Q: How can a nanobody grip a site that mixes greasy helix side chains, charged groups and the hydrogen-bonding edge of a strand? That is the problem posed by a DNA mismatch repair protein MutS-like N-terminal domain-containing protein from Bacteroidales.

The target sequence is: METNNQNQEKSLLESYNWMKSKHPDAVFLFRSGDSYEAYKGDAERIGHTLSIGVSKESVGDMGTIPVVSFPMADLDVNLPKLIRKGLRVAICDKR

The starting nanobody is: QVQLQESGGGLVQPGGSLRLSCAASGSVSRIFLMGWYRQDPGKGRELVALIDDYGDTYYAGSVKGRFTISRDNAKNTVYLEMSSLKPEDTAVYYCNAFAYRSFASLVEFWGQGTQVTVSS

Predicted starting complex, target first:
Amino acid sequence: METNNQNQEKSLLESYNWMKSKHPDAVFLFRSGDSYEAYKGDAERIGHTLSIGVSKESVGDMGTIPVVSFPMADLDVNLPKLIRKGLRVAICDKR
Amino acid sequence: QVQLQESGGGLVQPGGSLRLSCAASGSVSRIFLMGWYRQDPGKGRELVALIDDYGDTYYAGSVKGRFTISRDNAKNTVYLEMSSLKPEDTAVYYCNAFAYRSFASLVEFWGQGTQVTVSS
Repeated sequence: METNNQNQEKSLLESYNWMKSKHPDAVFLFRSGDSYEAYKGDAERIGHTLSIGVSKESVGDMGTIPVVSFPMADLDVNLPKLIRKGLRVAICDKR
Repeated sequence: QVQLQESGGGLVQPGGSLRLSCAASGSVSRIFLMGWYRQDPGKGRELVALIDDYGDTYYAGSVKGRFTISRDNAKNTVYLEMSSLKPEDTAVYYCNAFAYRSFASLVEFWGQGTQVTVSS
């Protein structure tokens, strides 16, 4: 039996994977606490563009994946940098 | 700002059918993705179905073959046709959308939810 957090994480990752398959040109930022996070190829692209370190983290059943994180307060500075680099950015707020 | 309003929930017997609707209103820009999620009390929100701006669909395994998502772009409305309903489908159903804030950014919006109850 999966816990509530594991079910929610699995559902969000399922939707994220499908959205990426349909719109590979968009990068996704997910609010997590006081931070925005990005995953997988999005983490690598965002980390490179913003010169932020990319970590490797265990996420659900996906094993170890690249993750980048930055404070929510930095969004106003970081978002224009991403857009100037030609990225389409999807901002996914917490429920 | 975009507002999403669900409707069509209610009480239905097992094996029955319901049609949910979700209309986007307010400062509605172009909507590129819409979907339905559901939530039991004390549990996380579960993906039900997604539909993109080309009409391609995705269904969670638990509802595939029983539920159909569709959208009417002229009305900025997404629908969920639910058939062969089971007590396990009992949940609050939430509408979700991604709408353009600019040509290069998208923002996620959520509705308030509509209750679906399948009585045993």

A: All structures and outcomes here are computed rather than measured, with each mutation's effect inferred from how a prediction model rates the interface. Numbering is sequential along each chain, not by an antibody scheme. Each mutant is built on the template, meaning the best design so far.

Q: What does Y58D/F98Y do?

A: Y58 in the binder's CDR2 hydrogen-bonds to target E14 and lies against W18, while F98 in CDR3 touches target M19 and C92. The pair is predicted to impair binding severely. No reliable complex emerges. An aspartate near target E14 could be repelled, or the added hydroxyl could fit poorly.

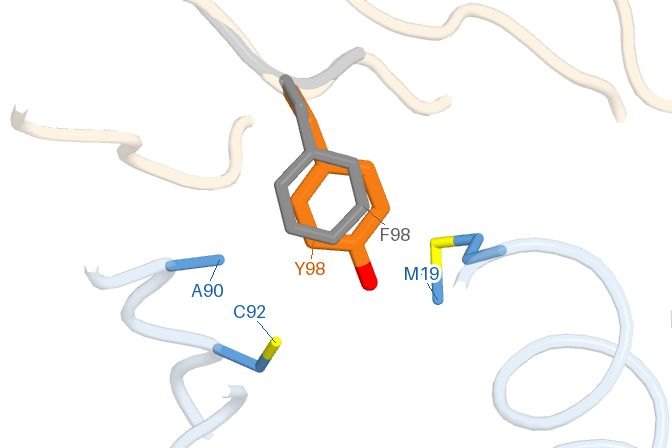
F98Y is overlaid on the template's pose near target M19, A90 and C92, with the old side chain gray, the new orange and the target's residues blue. Here and below, any dashes link polar atoms that lie close in one sampled model; some don't hold up in repeat predictions, and the text doesn't count them.

Q: How about I51L/S105D?

A: Binder I51 only grazes target W18, as S105 does target V89. This mutant underperforms badly in silico, with no dependable pose. Such faint contacts explain little, though a charge at 105 may suit its nonpolar surroundings poorly.

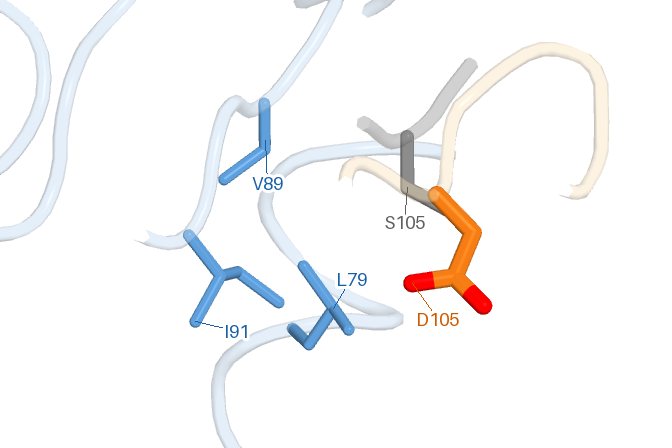
S105D is superposed on the template beside target L79, V89 and I91.

Q: And F103S/L106K, both in CDR3?

A: F103 has no steady partner, but L106 pairs its backbone with target V89 and I91 and rests on A90. The mutations are predicted to impair binding greatly, leaving the binder's placement uncertain. Lysine may be costly to bury against that strand.

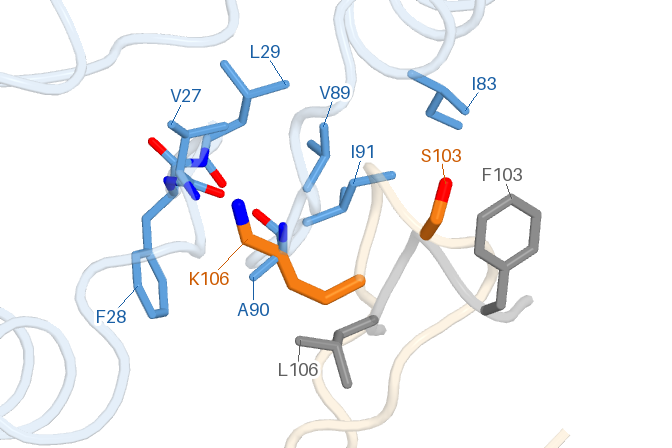
L106K and F103S are laid onto the template's pose with target F28, I83, V89, A90 and I91.

Q: What happens with A104L/S105N?

A: Binder A104 touches target I83 and shares a backbone hydrogen bond with V89, which binder S105 merely brushes. In silico, the mutant underperforms by a wide margin and finds no convincing pose. Leucine might crowd the backbone pairing, though the asparagine could also contribute.

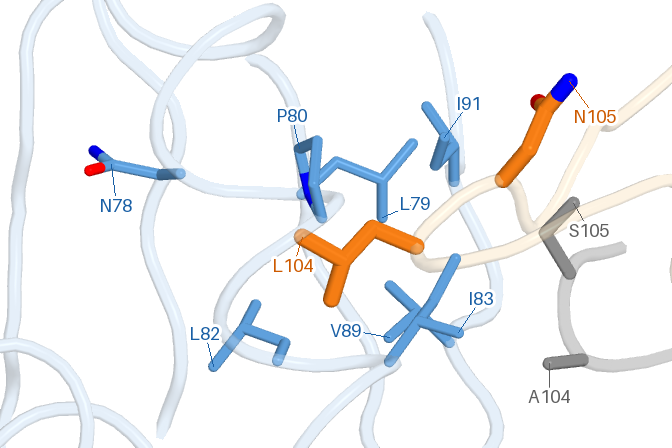
A104L and S105N are overlaid on the template near target L79, I83 and V89.

Q: What comes of V107W/E108M?

A: Binder V107 skims target I91, while E108 bonds backbone to backbone with that residue and touches target C92. Predicted binding is essentially unchanged, so the template stays. W107 reaches target L75 and I91, and M108 keeps the old contacts. However, binder L47 and L50 lose contacts on the target's first helix, perhaps offsetting the gains.

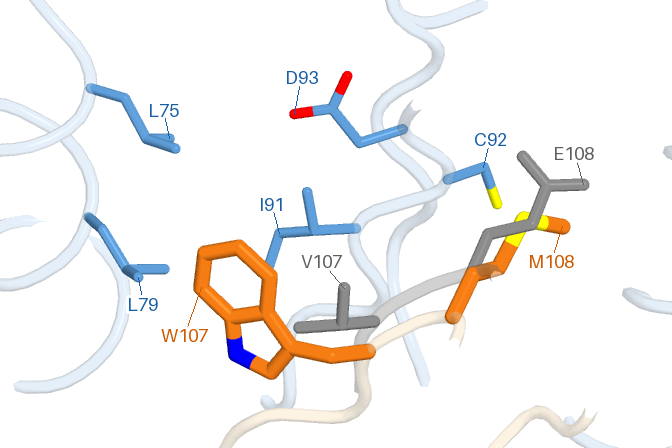
E108M and V107W appear with target L75, L79, I91 and C92.

Q: How does D53Y/L106W fare?

A: Binder D53 makes no lasting contact, whereas L106 lies along target V89 to I91. A large impairment of binding is predicted, without a trustworthy pose. Tryptophan may be too bulky at 106, but its effect is not isolated.

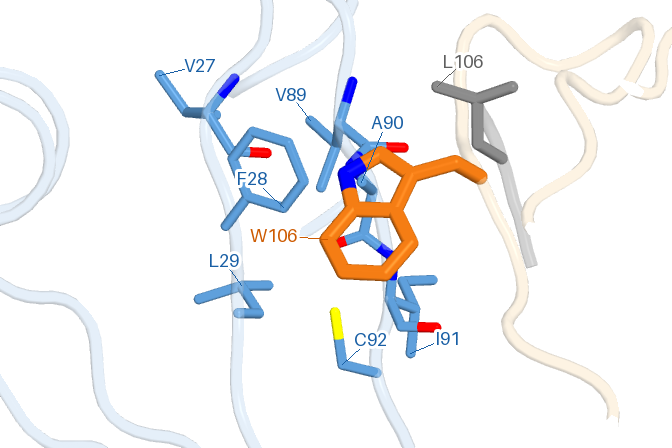
L106W is superposed on the template by target F28, V89, A90 and I91.

Q: What about F32I/R101Y?

A: F32 in CDR1 leans on target H23, and R101 in CDR3 barely reaches target L79 and I91. The mutant underperforms heavily in silico, and its docking is unresolved. Losing an aromatic partner for the histidine is one possible cause.

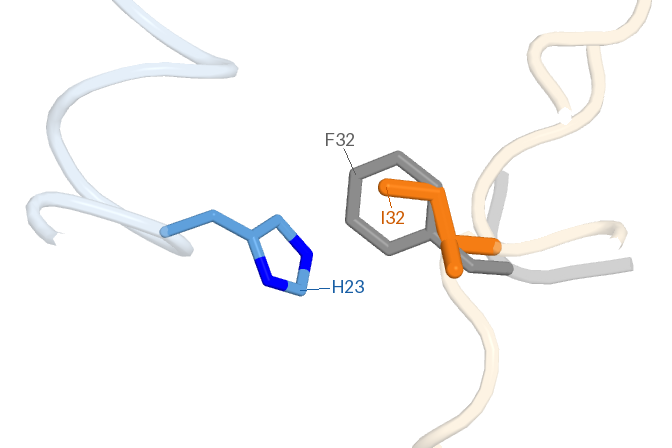
F32I is laid onto the template's pose next to target H23.

Q: And T57L/Y58P in CDR2?

A: T57 grazes target W18, while Y58 engages both that ring and target E14. These mutations are predicted to impair binding sharply. No reliable pose results. Proline removes the tyrosine's ring and hydroxyl, and may also distort the binder's backbone.

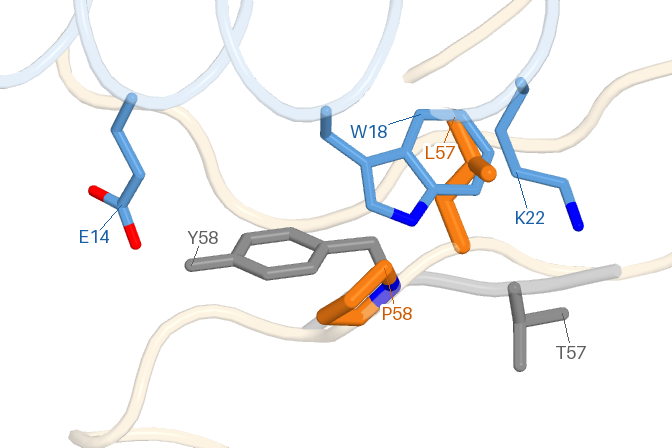
Y58P and T57L are overlaid on the template near target E14, W18 and K22.

Q: What does L50I/S105I do?

A: Binder L50 sits against target S15 and W18, and S105 hardly meets target V89. This mutant far outperforms the template in silico and replaces it. I50 keeps the same partners, while I105 now nestles against target L79 and I83. Covering that hydrophobic helix patch is the likeliest explanation, although the two mutations come together.

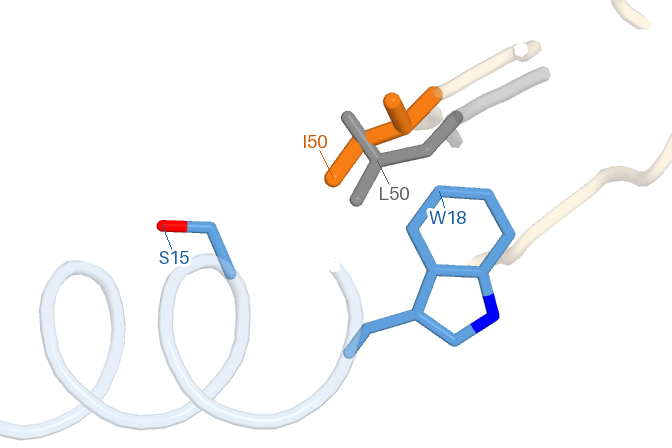
L50I is shown with target S15 and W18.

Q: How about I105V/E108W?

A: Binder I105 covers target L79 and I83. E108 touches target C92 and hydrogen-bonds to the backbones of I91 and D93. The pair is predicted to impair binding. V105 trades target I83 for I91, and W108 gains target M19 and F30 but drops the D93 bond. The extra packing apparently fails to repay those losses.

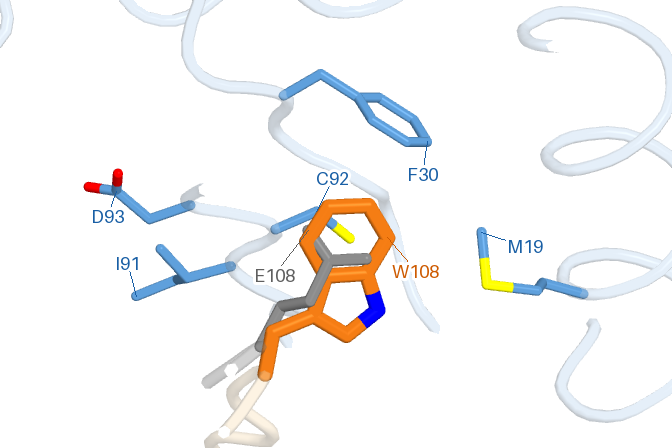
E108W appears among target M19, F30, I91, C92 and D93.

Q: What happens with F98L/L106M?

A: Binder F98 contacts target M19, F28, A90 and C92, and L106 runs along target R88 to I91. The mutant is predicted to improve binding and becomes the template. L98 retains only target A90 and C92, while M106 keeps the same partners. Contacts alone do not explain the gain; the smaller leucine and flexible methionine may settle more easily.

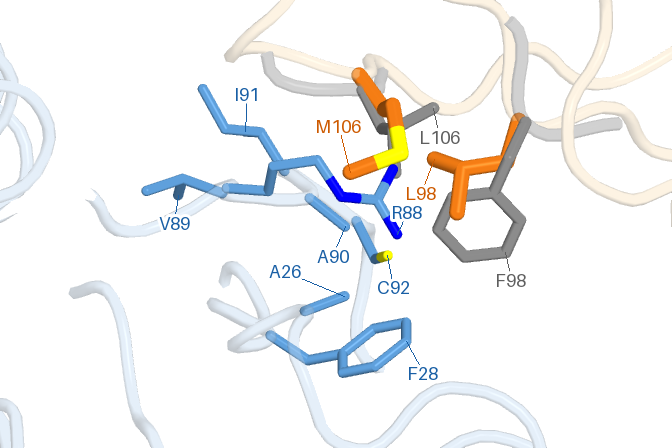
L106M and F98L are shown with target F28, R88, A90 and C92.

Q: And L33D/A104G?

A: L33 in CDR1 touches target M19, and A104 in CDR3 meets target I83 and the V89 backbone. In silico this outperforms the template, so both mutations are kept. D33 hydrogen-bonds to target H23, and G104 gives up the I83 contact but preserves the backbone bond. Binder D52 shifts from target H23 to a salt bridge with K22. Better-matched polar partners, a more pliable CDR3, or both may be responsible.

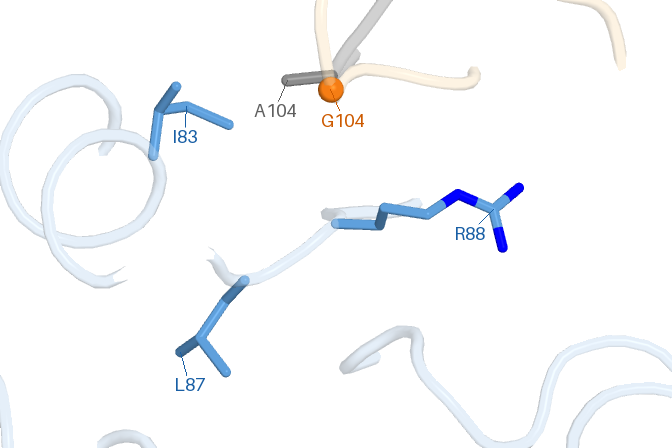
A104G appears beside target I83, L87 and R88.

Q: What comes of I50V/L98Y?

A: In this template, I50 rests on target W18 and L98 on target H23. The mutant underperforms in silico. V50 still reaches the tryptophan, but Y98 moves to target M19 and C92, and binder D52 loses its contact with target W18. Thinner packing around the target's two rings could be the cost.

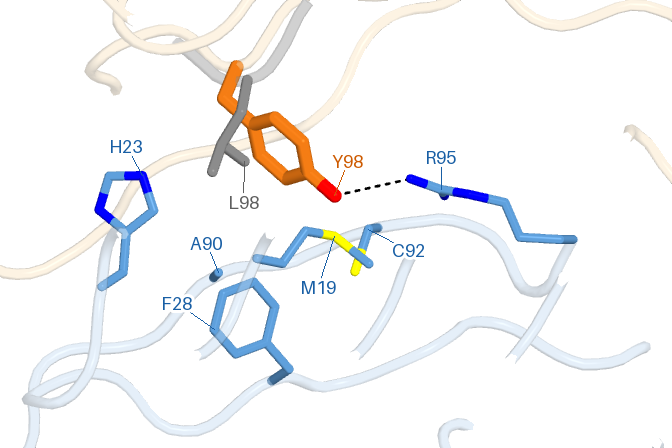
L98Y is shown with target M19, H23, F28 and C92.

Q: How does D33L/M106L fare?

A: Binder D33 hydrogen-bonds to target H23, and M106 touches that histidine as well as the target strand. Restoring both leucines is predicted to impair binding. L33 returns to target M19 and L106 holds the strand, but neither contacts H23, and binder D52 loses its salt bridge. This suggests that the network around target H23 and K22 matters.

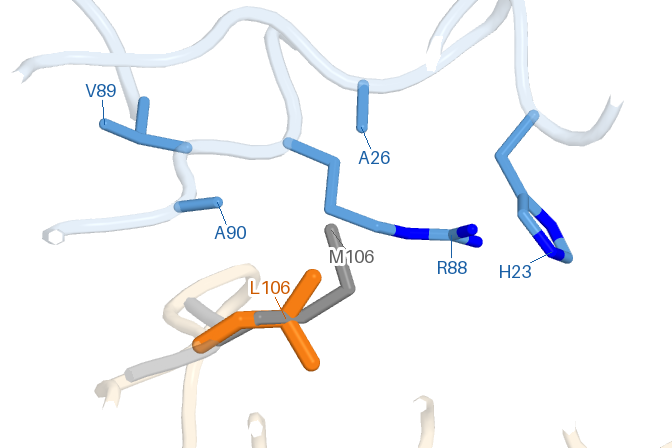
M106L appears with target H23, R88, V89 and A90.

Q: What about D52V/L98F?

A: Binder D52 lies against target W18 and forms a salt bridge with K22, while L98 touches target H23. The mutant underperforms greatly in silico. V52 scarcely reaches the tryptophan, and F98 switches to target M19 and C92. Losing the charge pair probably hurts, and the larger ring may add to it.

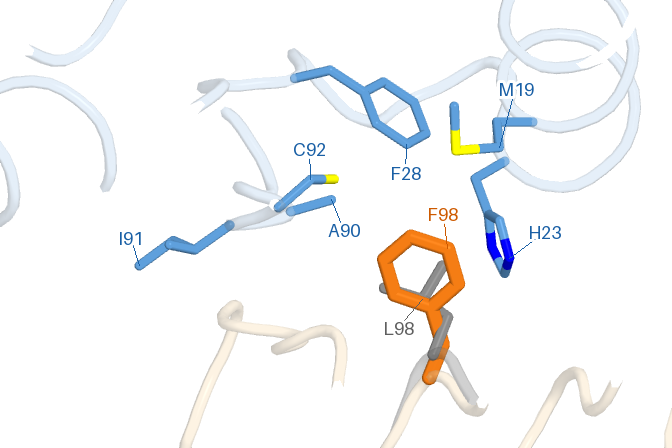
L98F is shown among target M19, H23, F28 and C92.

Q: What does I51W/E108L do?

A: Binder I51 only brushes target W18. E108 pairs with the target strand, bonds to the D93 backbone and forms a salt bridge with R95. Binding is predicted to be strongly impaired. W51 finds no steady partner, and L108 keeps target I91 and C92 but loses D93 and R95. Binder Y37 and W110 also let go of R95, so the glutamate may organize that corner, though W51 could separately disturb CDR2.

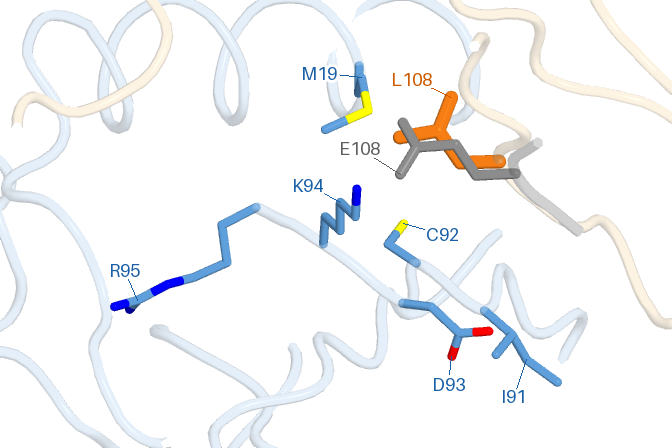
E108L appears with target I91, C92, D93 and R95.

Q: And L98G/I105E?

A: Binder L98 meets target H23, and I105 covers target L79 and I83. This mutant underperforms drastically in silico, with no credible pose. Glycine probably leaves a cavity, while glutamate would bring charge to a greasy patch.

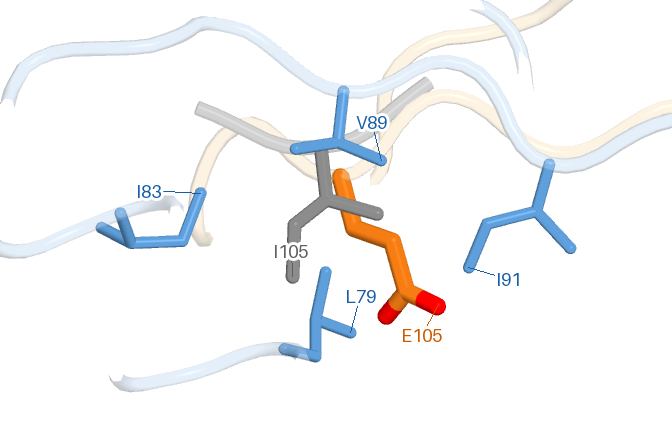
I105E is superposed on the template near target L79, I83, V89 and I91.

Q: What happens with D33K/L98N?

A: Binder D33 and L98 both contact target H23. The mutations are predicted to impair binding severely, and the arrangement of the complex becomes uncertain. Reversing one charge and making its neighbor polar plausibly spoils the fit around the histidine.

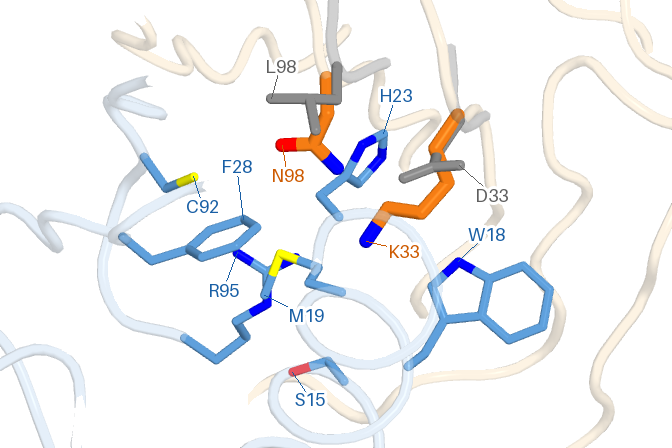
D33K and L98N are overlaid on the template by target W18, M19, H23 and C92.

Q: Which design comes out best overall?

A: The one carrying L33D/L50I/F98L/A104G/S105I/L106M, which far outperforms the starting nanobody in silico and has a confidently predicted interface.

Its sequence is: QVQLQESGGGLVQPGGSLRLSCAASGSVSRIFDMGWYRQDPGKGRELVAIIDDYGDTYYAGSVKGRFTISRDNAKNTVYLEMSSLKPEDTAVYYCNALAYRSFGIMVEFWGQGTQVTVSS

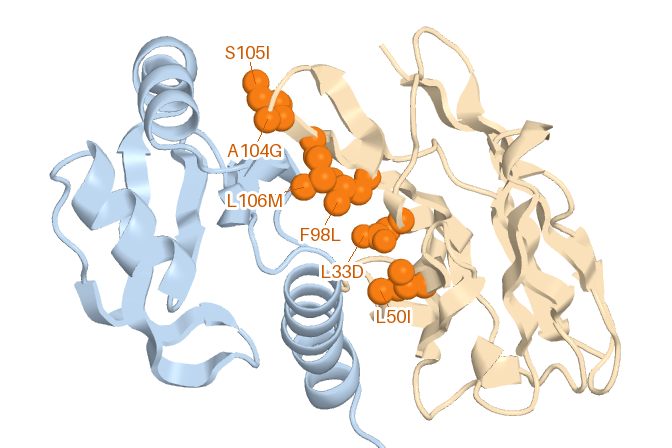
The final complex shows the target in pale blue and the binder in pale orange, with side chains that differ from the start as orange spheres.

Q: So what does this target want from a binder?

A: Because the mutations come in pairs, preferences at single positions are inferences. The predictions favor a CDR3 whose backbone at 104, 106 and 108 pairs with target V89 and I91. Along it, they favor a tiny residue at 104, isoleucine at 105 against target L79 and I83, and methionine at 106. Glutamate suits 108, where it reaches target D93 and R95, although methionine is tolerated alongside W107 in the starting design.

Around target H23, the favored binder residues are F32, D33 and L98. Along the target's first helix, binder I50 and Y58 cover W18, the tyrosine also bonds to target E14, and binder D52 and D56 pair with target K22.

The predictions disfavor mutants with acidic residues at 105, leucine at 104, lysine or tryptophan at 106, or tyrosine, glycine or asparagine at 98. They also weigh against mutants that give up the aromatic rings at 32 and 58 or the aspartates at 33 and 52.